Side-chain substitutions in a minibinder against a Thiohalocapsa H-NS family protein

The surface covered by the starting binder centred on a loop rich in glycine and proline, bordered by arginine and lysine side chains. It belonged to the target, an H-NS histone family protein from Thiohalocapsa, and the binder was an 82-residue protein of three helices. All structures and binding outcomes described here were computed predictions, and none was measured in an assay.

Target sequence: MPTSTHTSESHTVEEIRAHLAELEAAETALREALRERQAAEFADFLNDLREQVDARGYDLDEVIARLSKGRRGRSAKHGPGAVTRYIDPENPERAYARGPLPGWLREKMEAAGYDPADKAQREEFKTTHLRLAA

Starting binder sequence: SRRLRRAIRKLLRRAKKLMEKELGEEQARRIYEENVARYEKMLKRDPLAVLAEARQIWDDYVEELLEAFEEFKKLVEEEAAQ

Structure prediction before any mutation:
Amino acid sequence: MPTSTHTSESHTVEEIRAHLAELEAAETALREALRERQAAEFADFLNDLREQVDARGYDLDEVIARLSKGRRGRSAKHGPGAVTRYIDPENPERAYARGPLPGWLREKMEAAGYDPADKAQREEFKTTHLRLAA
Amino acid sequence: SRRLRRAIRKLLRRAKKLMEKELGEEQARRIYEENVARYEKMLKRDPLAVLAEARQIWDDYVEELLEAFEEFKKLVEEEAAQ
């Protein structure tokens, strides 16, 4: 086995930097592709919809606003209806949906033997140990 | 190290903005601050784990954007069919 303890820490830093750069590049490329795809498809559909909306006398800007905000009007200002929220049954002020874990949820998961770093286990924990927000 | 720290903060700031819409500003800020502190500590012990968790955070939001786009496309197609 090669003795690279001091170089292994250096290699780890270089590996992390390379992976982070790849992650940031992939995120940027995906976001650009999503924006381009949405813009192009939206532009094409908007032209078709504009012709049909004009034929029926509807306001295209209002149609777009309605579709952008939801299907049949708004249930909430910040679109929380599109994302499931879960609450801590022992402390209902604590909520979670997705993204970075709050410390309270990480602690509850670890106490129950779940791995907070595992997405599938986080999803299972949400459905079995937390309560759906109404 | 400084670049990695800044990149992780940038990711967490982006996640904070999304969580504000989902959970409100106070909870989003608290979660952001907790995770900044945690990841800065973790970077010294297990930097690859930090990258894995960061990728998971990013994936949480990209998949929803794809789903919302498909749902939007479907609604627009339904309006065109009338």
């Amino acid at each position: 086995m090669p003795t690279s303890t001091h170089t292994s820490e250096s290699h780890t830093v270089e590996e992390i930097r390379a992976h982070l750069a790849e992650l940031e590049a992939a995120e940027t490329a995906l976001r650009e592709a999503l924006r381009e795809r949405q813009a192009a498809e939206f532009a094409d559909f908007l032209n078709d919809l504009r012709e049909q909306v004009d034929a029926r006398g509807y306001d295209l800007d209002e149609v777009i606003a309605r579709l952008s905000k939801g299907r049949r009007g708004r249930s909430a200002k910040h679109g929380p209806g599109a994302v499931t929220r879960y609450i801590d049954p022992e402390n209902p002020e604590r909520a979670y949906a997705r993204g970075p874990l709050p410390g309270w949820l990480r602690e509850k998961m670890e106490a129950a033997g779940y791995d907070p770093a595992d997405k599938a286990q986080r999803e299972e924990f949400k459905t079995t140990h937390l309560r759906l927000a109404a | 190290s400084r670049r990695l720290r800044r990149a992780i903060r940038k990711l967490l700031r982006r996640a904070k903005k999304l969580m504000e819409k989902e959970l409100g500003e106070e909870q989003a800020r608290r979660i952001y601050e907790e995770n900044v502190a945690r990841y800065e500590k973790m970077l010294k012990r297990d930097p690859l784990a930090v990258l894995a968790e960061a990728r998971q955070i990013w994936d949480d939001y990209v998949e929803e954007l794809l789903e919302a786009f498909e749902e939007f496309k479907k609604l627009v197609e339904e309006e065109a069919a009338q």

In the starting model, binder L12, A15, M19, I31, N35 and I57 gathered around target P100, while binder L23 lay against target A95 and Y96. Binder E22 and E64 formed salt bridges with target R98, as did binder E53 with target R106 and binder D60 with target K119. Each design was made from, and compared with, the best one so far, termed the incumbent.

1. With A15Y/R55L, the binder was predicted to bind the target less readily. Binder A15 had rested against target P100, whereas binder R55 had no stable contact. The variant could not be placed reliably, so its contacts were unknown. Tyrosine may have been too large for the space beside the proline, although the two substitutions were not separated.

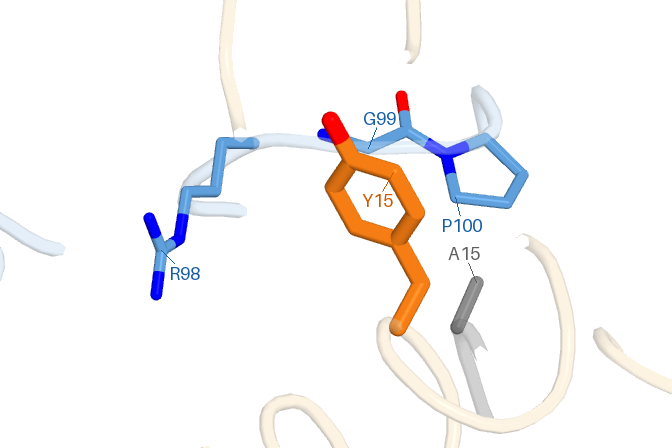
Binder A15Y laid onto the earlier pose near target R98, G99 and P100, with the old side chain gray, the new one orange and target residues blue. Throughout, dashed lines are the polar contacts of just the one model drawn; a bond that most other predictions lack is treated as absent in the text.

2. The computed verdict on N35L/W58H was strongly destabilizing for binding. Binder N35 had touched target P100 and hydrogen-bonded to the backbone of target L101, while binder W58 had no consistent partner. No dependable complex emerged. A leucine side chain cannot make that hydrogen bond, which offered a plausible explanation without excluding an effect of W58H.

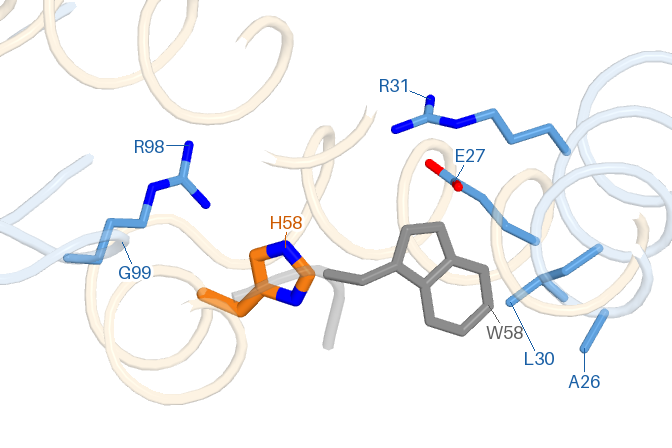
Binder W58H laid onto the earlier pose, with target E27, L30, R31 and R98.

3. In the L23K/E79D variant, predicted recognition of the target was far poorer than in the incumbent. Binder L23 had covered target A95 and Y96, and binder E79 had made no lasting contact. The new binding mode was uncertain, but a charge placed at a nonpolar contact seemed the likelier liability.

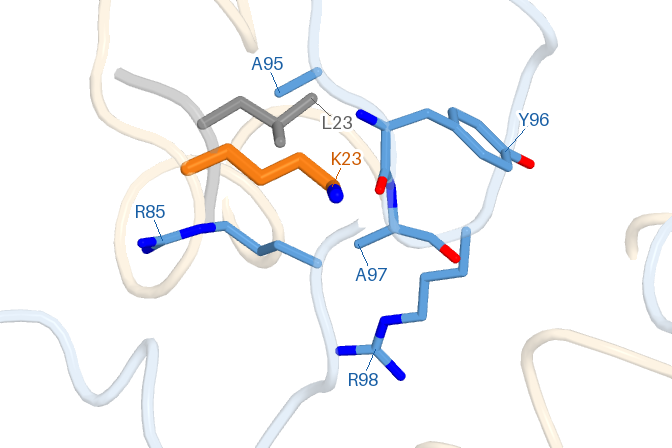
Binder L23K superposed on the earlier pose beside target R85, A95 and Y96.

4. L48M/I57Y weakened modelled binding to the target. Binder I57 had packed against target P100, whereas binder L48 had no regular partner, and the variant adopted no trustworthy pose. The larger aromatic ring at position 57 may have crowded the loop.

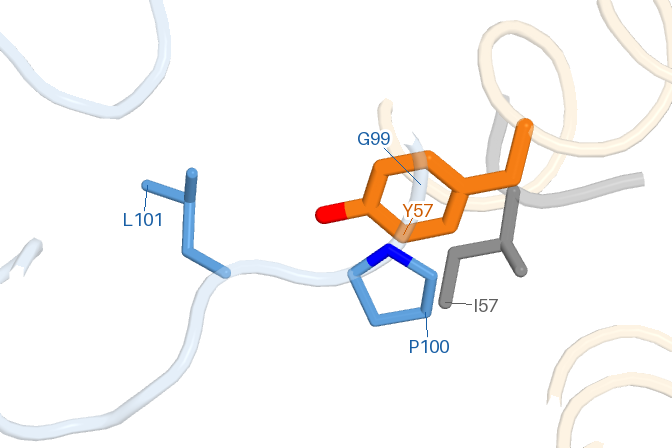
Binder I57Y beside target G99, P100 and L101.

5. Carrying F72K/A81S, the binder was expected to bind far less readily. Binder F72 had only grazed target L67, binder A81 had no stable contact, and the variant could not be positioned with confidence. These sparse contacts did not explain so large a loss.

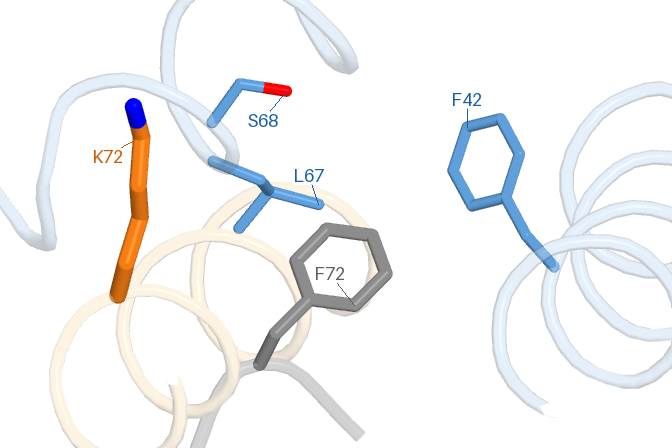
Binder F72K laid onto the earlier pose near target F42, L67 and S68.

6. For L4I/L66Y, the prediction was roughly neutral for binding. In a shifted pose, binder I4 met target E27, where the leucine had lacked a partner, and binder Y66 lost its predecessor's faint contact with target L34. Neither contact appeared decisive, and the starting design remained the incumbent.

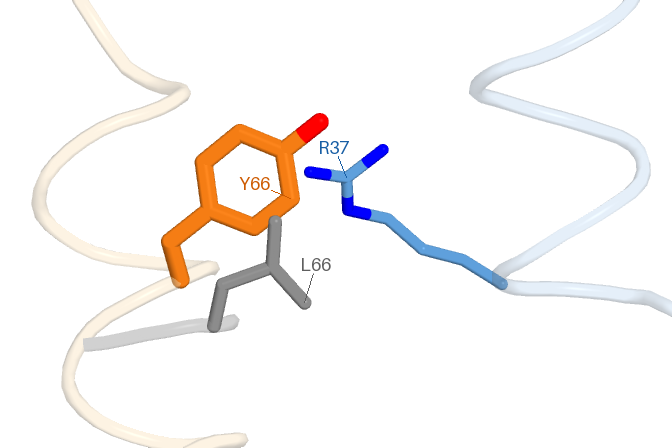
Binder L66Y near target R37, with the old binder laid onto the new pose.

7. The Q27S/A49R variant showed improved predicted recognition and became the incumbent. Binder S27 gave up the glutamine's hydrogen bonds to the backbone of target E93 and A95. Binder R49, replacing an unengaged alanine, formed a salt bridge with target D115 and lay against A117. As the pose moved, binder D60 paired with target R122 and binder F69 met target F42. The long cationic side chain probably outweighed the lost hydrogen bonds, although Q27S could itself have eased the repositioning.

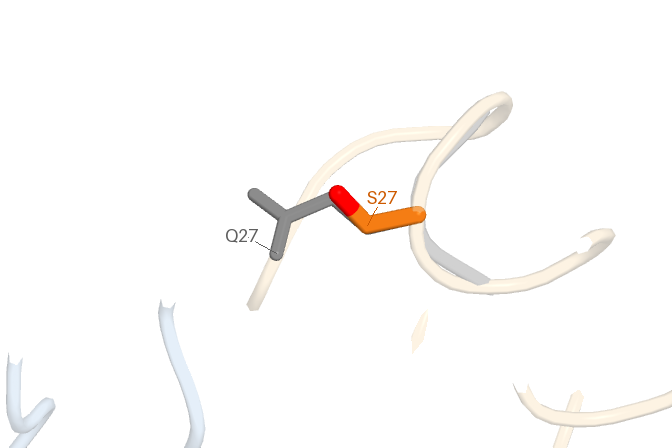
Binder Q27S, with the old binder laid onto the new pose and no target residue near enough to be drawn.

8. Q56I strengthened predicted binding and was carried forward. Binder Q56 had contacted target R122, whereas isoleucine nestled among target A117, D118, K119 and R122. Charged residues have nonpolar stems, and a branched hydrocarbon presumably suited that surface. The adjusted pose gained salt bridges from binder E53 to target R122 and from binder E67 to target R71, while the newly acquired contacts of binder D60 and F69 disappeared.

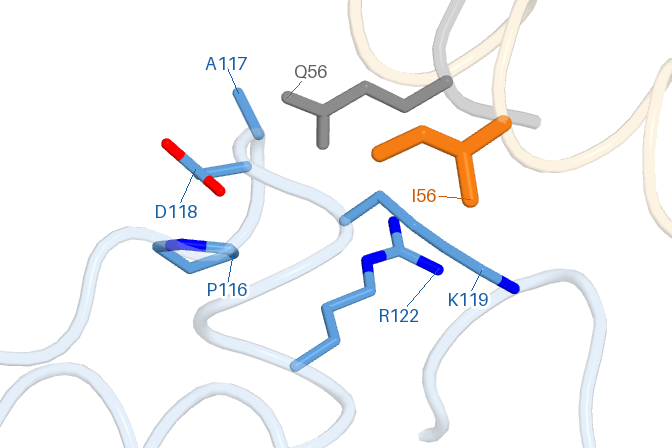
Binder Q56I among target A117, D118, K119 and R122.

9. With R14E/R38Y, the binder was predicted to bind more readily, and both substitutions were retained. Binder R38 had formed a salt bridge with target E110 but also pressed against the like-charged target R106. In the altered pose, tyrosine kept the packing against R106 and hydrogen-bonded to it. Relief of repulsion was a reasonable explanation, though R14E, without a steady contact before or after, may have contributed through overall charge.

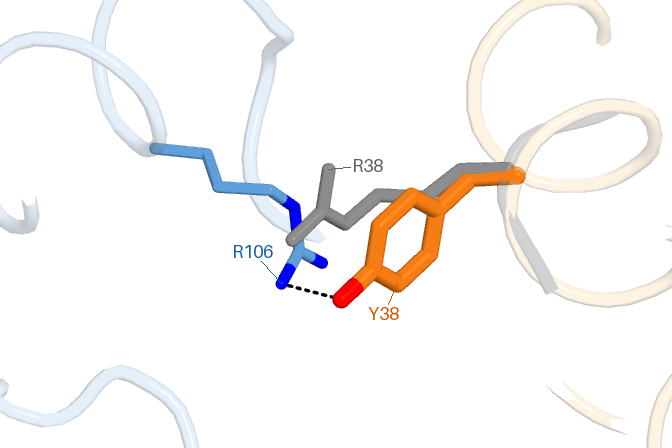
Binder R38Y beside target R106, with the old binder superposed on the new pose.

10. L23V/I57A was computed to be strongly destabilizing for binding. Both smaller residues kept their partners, target A95 and Y96 for binder V23 and target G99 and P100 for binder A57. The pose shifted, however, breaking the hydrogen bond from binder Y38 to target R106 and the salt bridge from binder E53 to target R122. New contacts of binder N35 with target R106 and binder L66 with target L67 evidently did not compensate. The shorter side chains may have reached the loop only at their neighbours' expense.

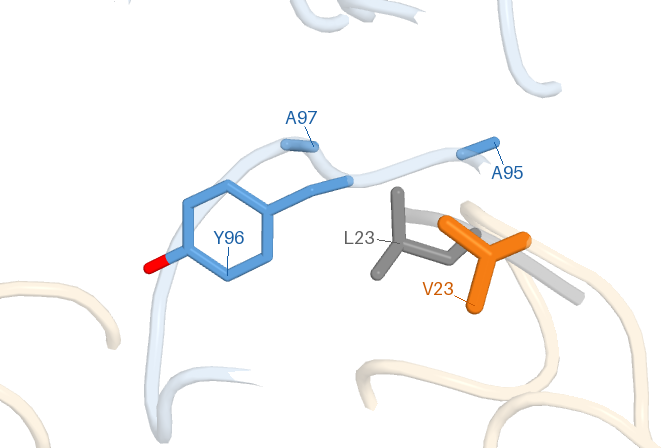
Binder L23V beside target A95, Y96 and A97, with the old binder laid onto the new pose.

11. In the I56E variant, modelled recognition was far poorer than in the incumbent. Binder E56 still touched target K119 and formed a salt bridge with R122, but packing against target A117 and D118 was gone, as was the bridge from binder E53 to that arginine. The glutamate apparently just exchanged one ion pair for another while sacrificing nonpolar coverage.

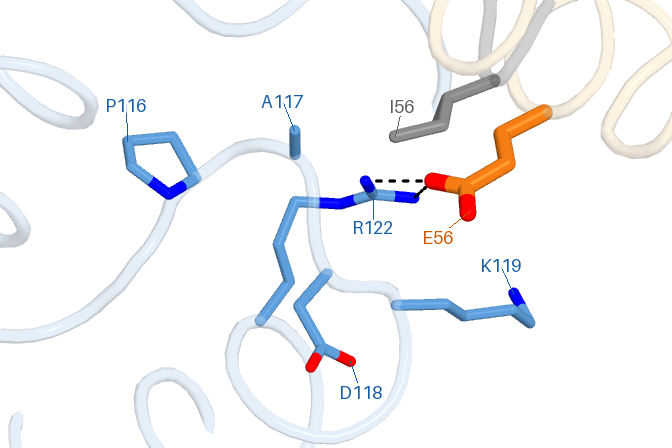
Binder I56E with target A117, D118, K119 and R122.

12. A15I/I56T greatly weakened predicted binding. Binder I15 only brushed target P100, against which alanine had packed. Binder T56 hydrogen-bonded to the backbone of target A117 and retained K119 and R122, but lost D118. In the displaced pose, binder L23 reached target R85, and binder E53 again parted from target R122. Extra bulk at position 15, a smaller and more polar residue at 56, or both could have been responsible.

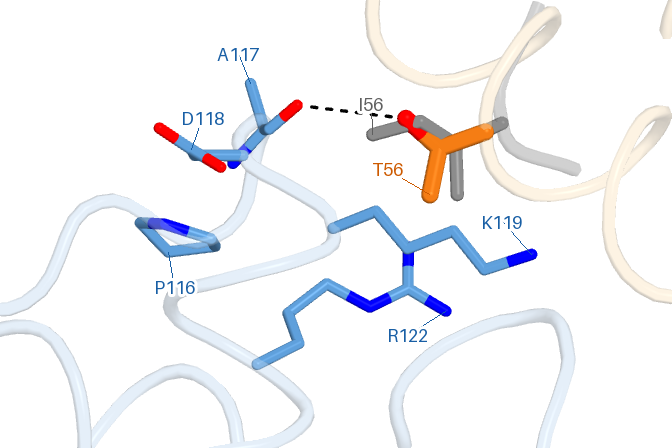
Binder I56T with target A117, D118, K119 and R122.

13. Bearing E53D/W58P, the binder was expected to bind far less readily. In the incumbent, binder E53 bridged target R106 and R122 and touched A117, while binder W58 lay against target L34. The variant yielded no reliable arrangement. Aspartate may have been too short to span both arginines, and proline, which lacks a backbone amide hydrogen, probably disrupted the third helix.

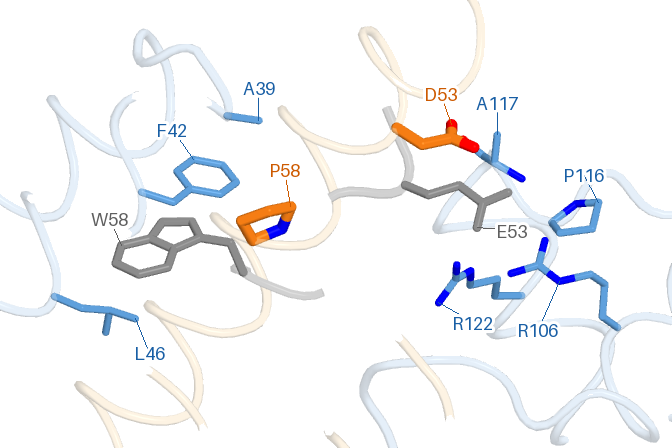
Binder E53D/W58P laid onto the earlier pose, with target F42, L46, R106, A117 and R122.

14. The computed verdict on L23A/L66E was destabilizing for binding. The pose changed, and binder A23 no longer held target A95 and Y96, while binder position 66 had no steady partner with either side chain. Lost nonpolar packing was the simplest inference, consistent with the earlier designs that replaced binder L23, although none altered it alone.

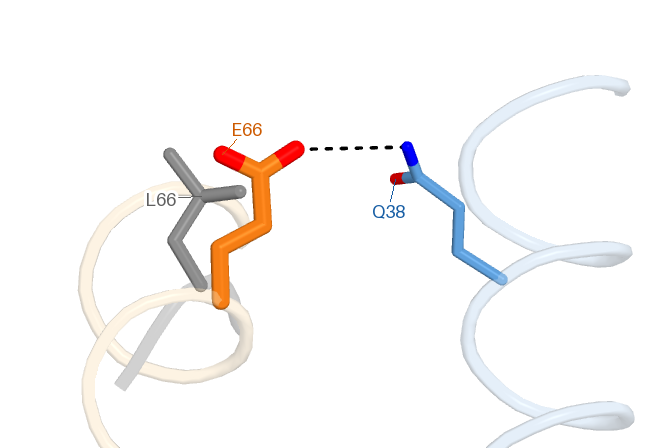
Binder L66E near target Q38, with the old binder laid onto the new pose.

15. In the L48E/E64D variant, predicted recognition improved, making it the incumbent. Binder D64 preserved the salt bridge to target R98 without the glutamate's additional packing, and binder position 48 remained unengaged. A change of pose brought binder L11 against target F42. The shorter acid may have allowed a better overall fit, but the contacts did not establish which substitution helped.

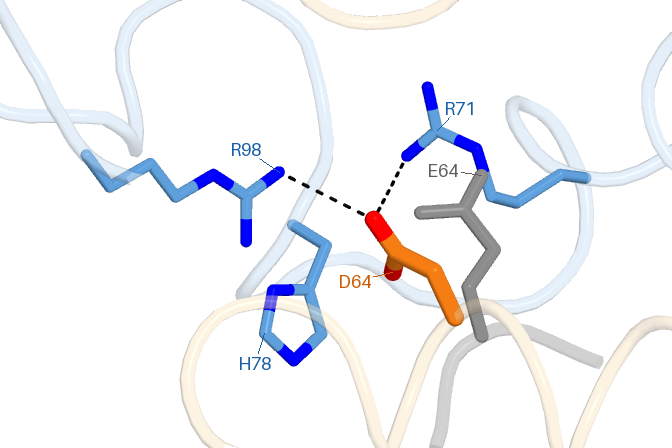
Binder E64D with target R71, H78 and R98, the old binder superposed on the new pose.

16. L51F/D64Q weakened modelled binding. Binder F51 gained only glancing contact with target A39 and A40, and binder Q64 touched target R98 without a salt bridge. Binder E67 paired with that arginine instead, but in the shifted pose binder D60 lost its backbone hydrogen bond to it and binder I57 left target G99. Although binder D60 also moved away from the like-charged target E123, the result suggested that an acid at position 64 helped to hold the loop in register.

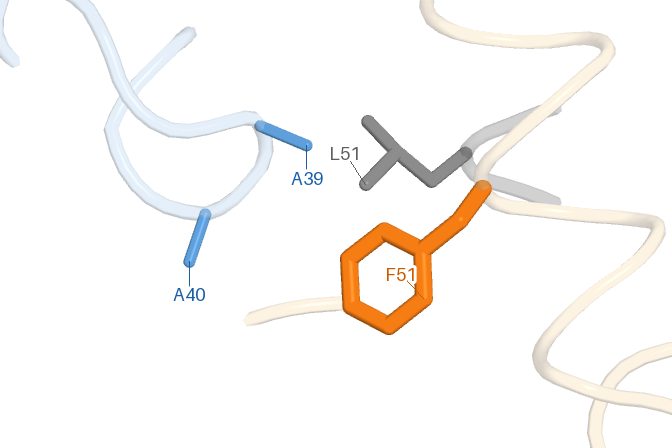
Binder L51F near target A39 and A40, with the old binder laid onto the new pose.

17. With W58R/E79M, the binder was predicted to bind about as before, and the incumbent stood. Binder W58 had packed among target L30, L34, F42 and L46, whereas the arginine met target L23. Binder position 79 lost a marginal contact with target Y58, and the repositioned binder L11 left target F42. The tryptophan's hydrophobic contacts thus appeared replaceable.

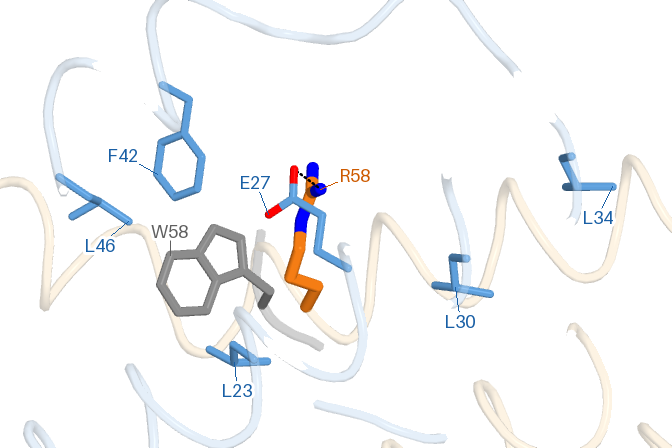
Binder W58R with target L23, L30, L34, F42 and L46.

18. M19E/F69Y was predicted to be destabilizing for binding. Binder M19 had packed against target P100, but glutamate merely skimmed R98, G99 and P100. Binder position 69 moved from target L49 to target L23, and the new pose separated binder L11 from target F42 and binder E71 from target L67. A carboxylate probably suited the nonpolar proline ring poorly, though F69Y may have shared responsibility.

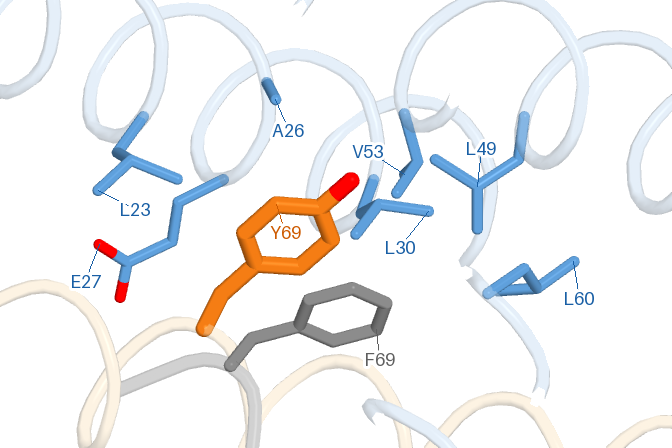
Binder F69Y with target L23, L30, L49 and V53.

The best design overall was design 15, which carried R14E/Q27S/R38Y/L48E/A49R/Q56I/E64D. It was predicted to bind far better than the starting design, and its interface was modelled with confidence.

Final binder sequence: SRRLRRAIRKLLREAKKLMEKELGEESARRIYEENVAYYEKMLKRDPERVLAEARIIWDDYVEDLLEAFEEFKKLVEEEAAQ

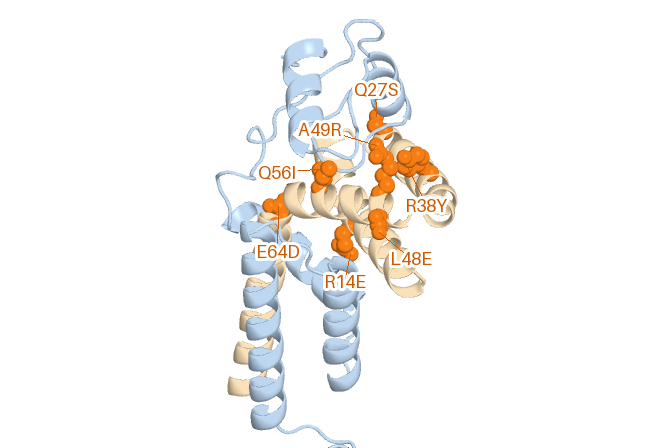
The whole final complex, with the target pale blue, the binder pale orange and side chains that differ from the start as orange spheres.

Taken together, the predictions favoured a closely fitted, largely nonpolar cradle for the target loop from A95 to P102. Designs fared best with binder A15 kept small, M19, L23 and I57 kept hydrophobic and at their original size, and N35 available to bond to the target backbone. These preferences were inferred from paired substitutions. The cleanest evidence concerned binder position 56, where isoleucine gave better predicted binding than glutamine or glutamate against target A117, D118, K119 and R122.

Around this core, the predictions favoured complementary polar groups on the binder: arginine at 49 facing target D115, tyrosine at 38 beside target R106, glutamate at 53 between target R106 and R122, and an acid at 64 facing target R98. They also supported keeping binder F72, which finally lay against target Y58, V63 and L67. They disfavoured designs that added bulk or charge to the cradle, trimmed its aliphatic side chains, put proline in the third helix, or traded the packing at position 56 for a polar bond.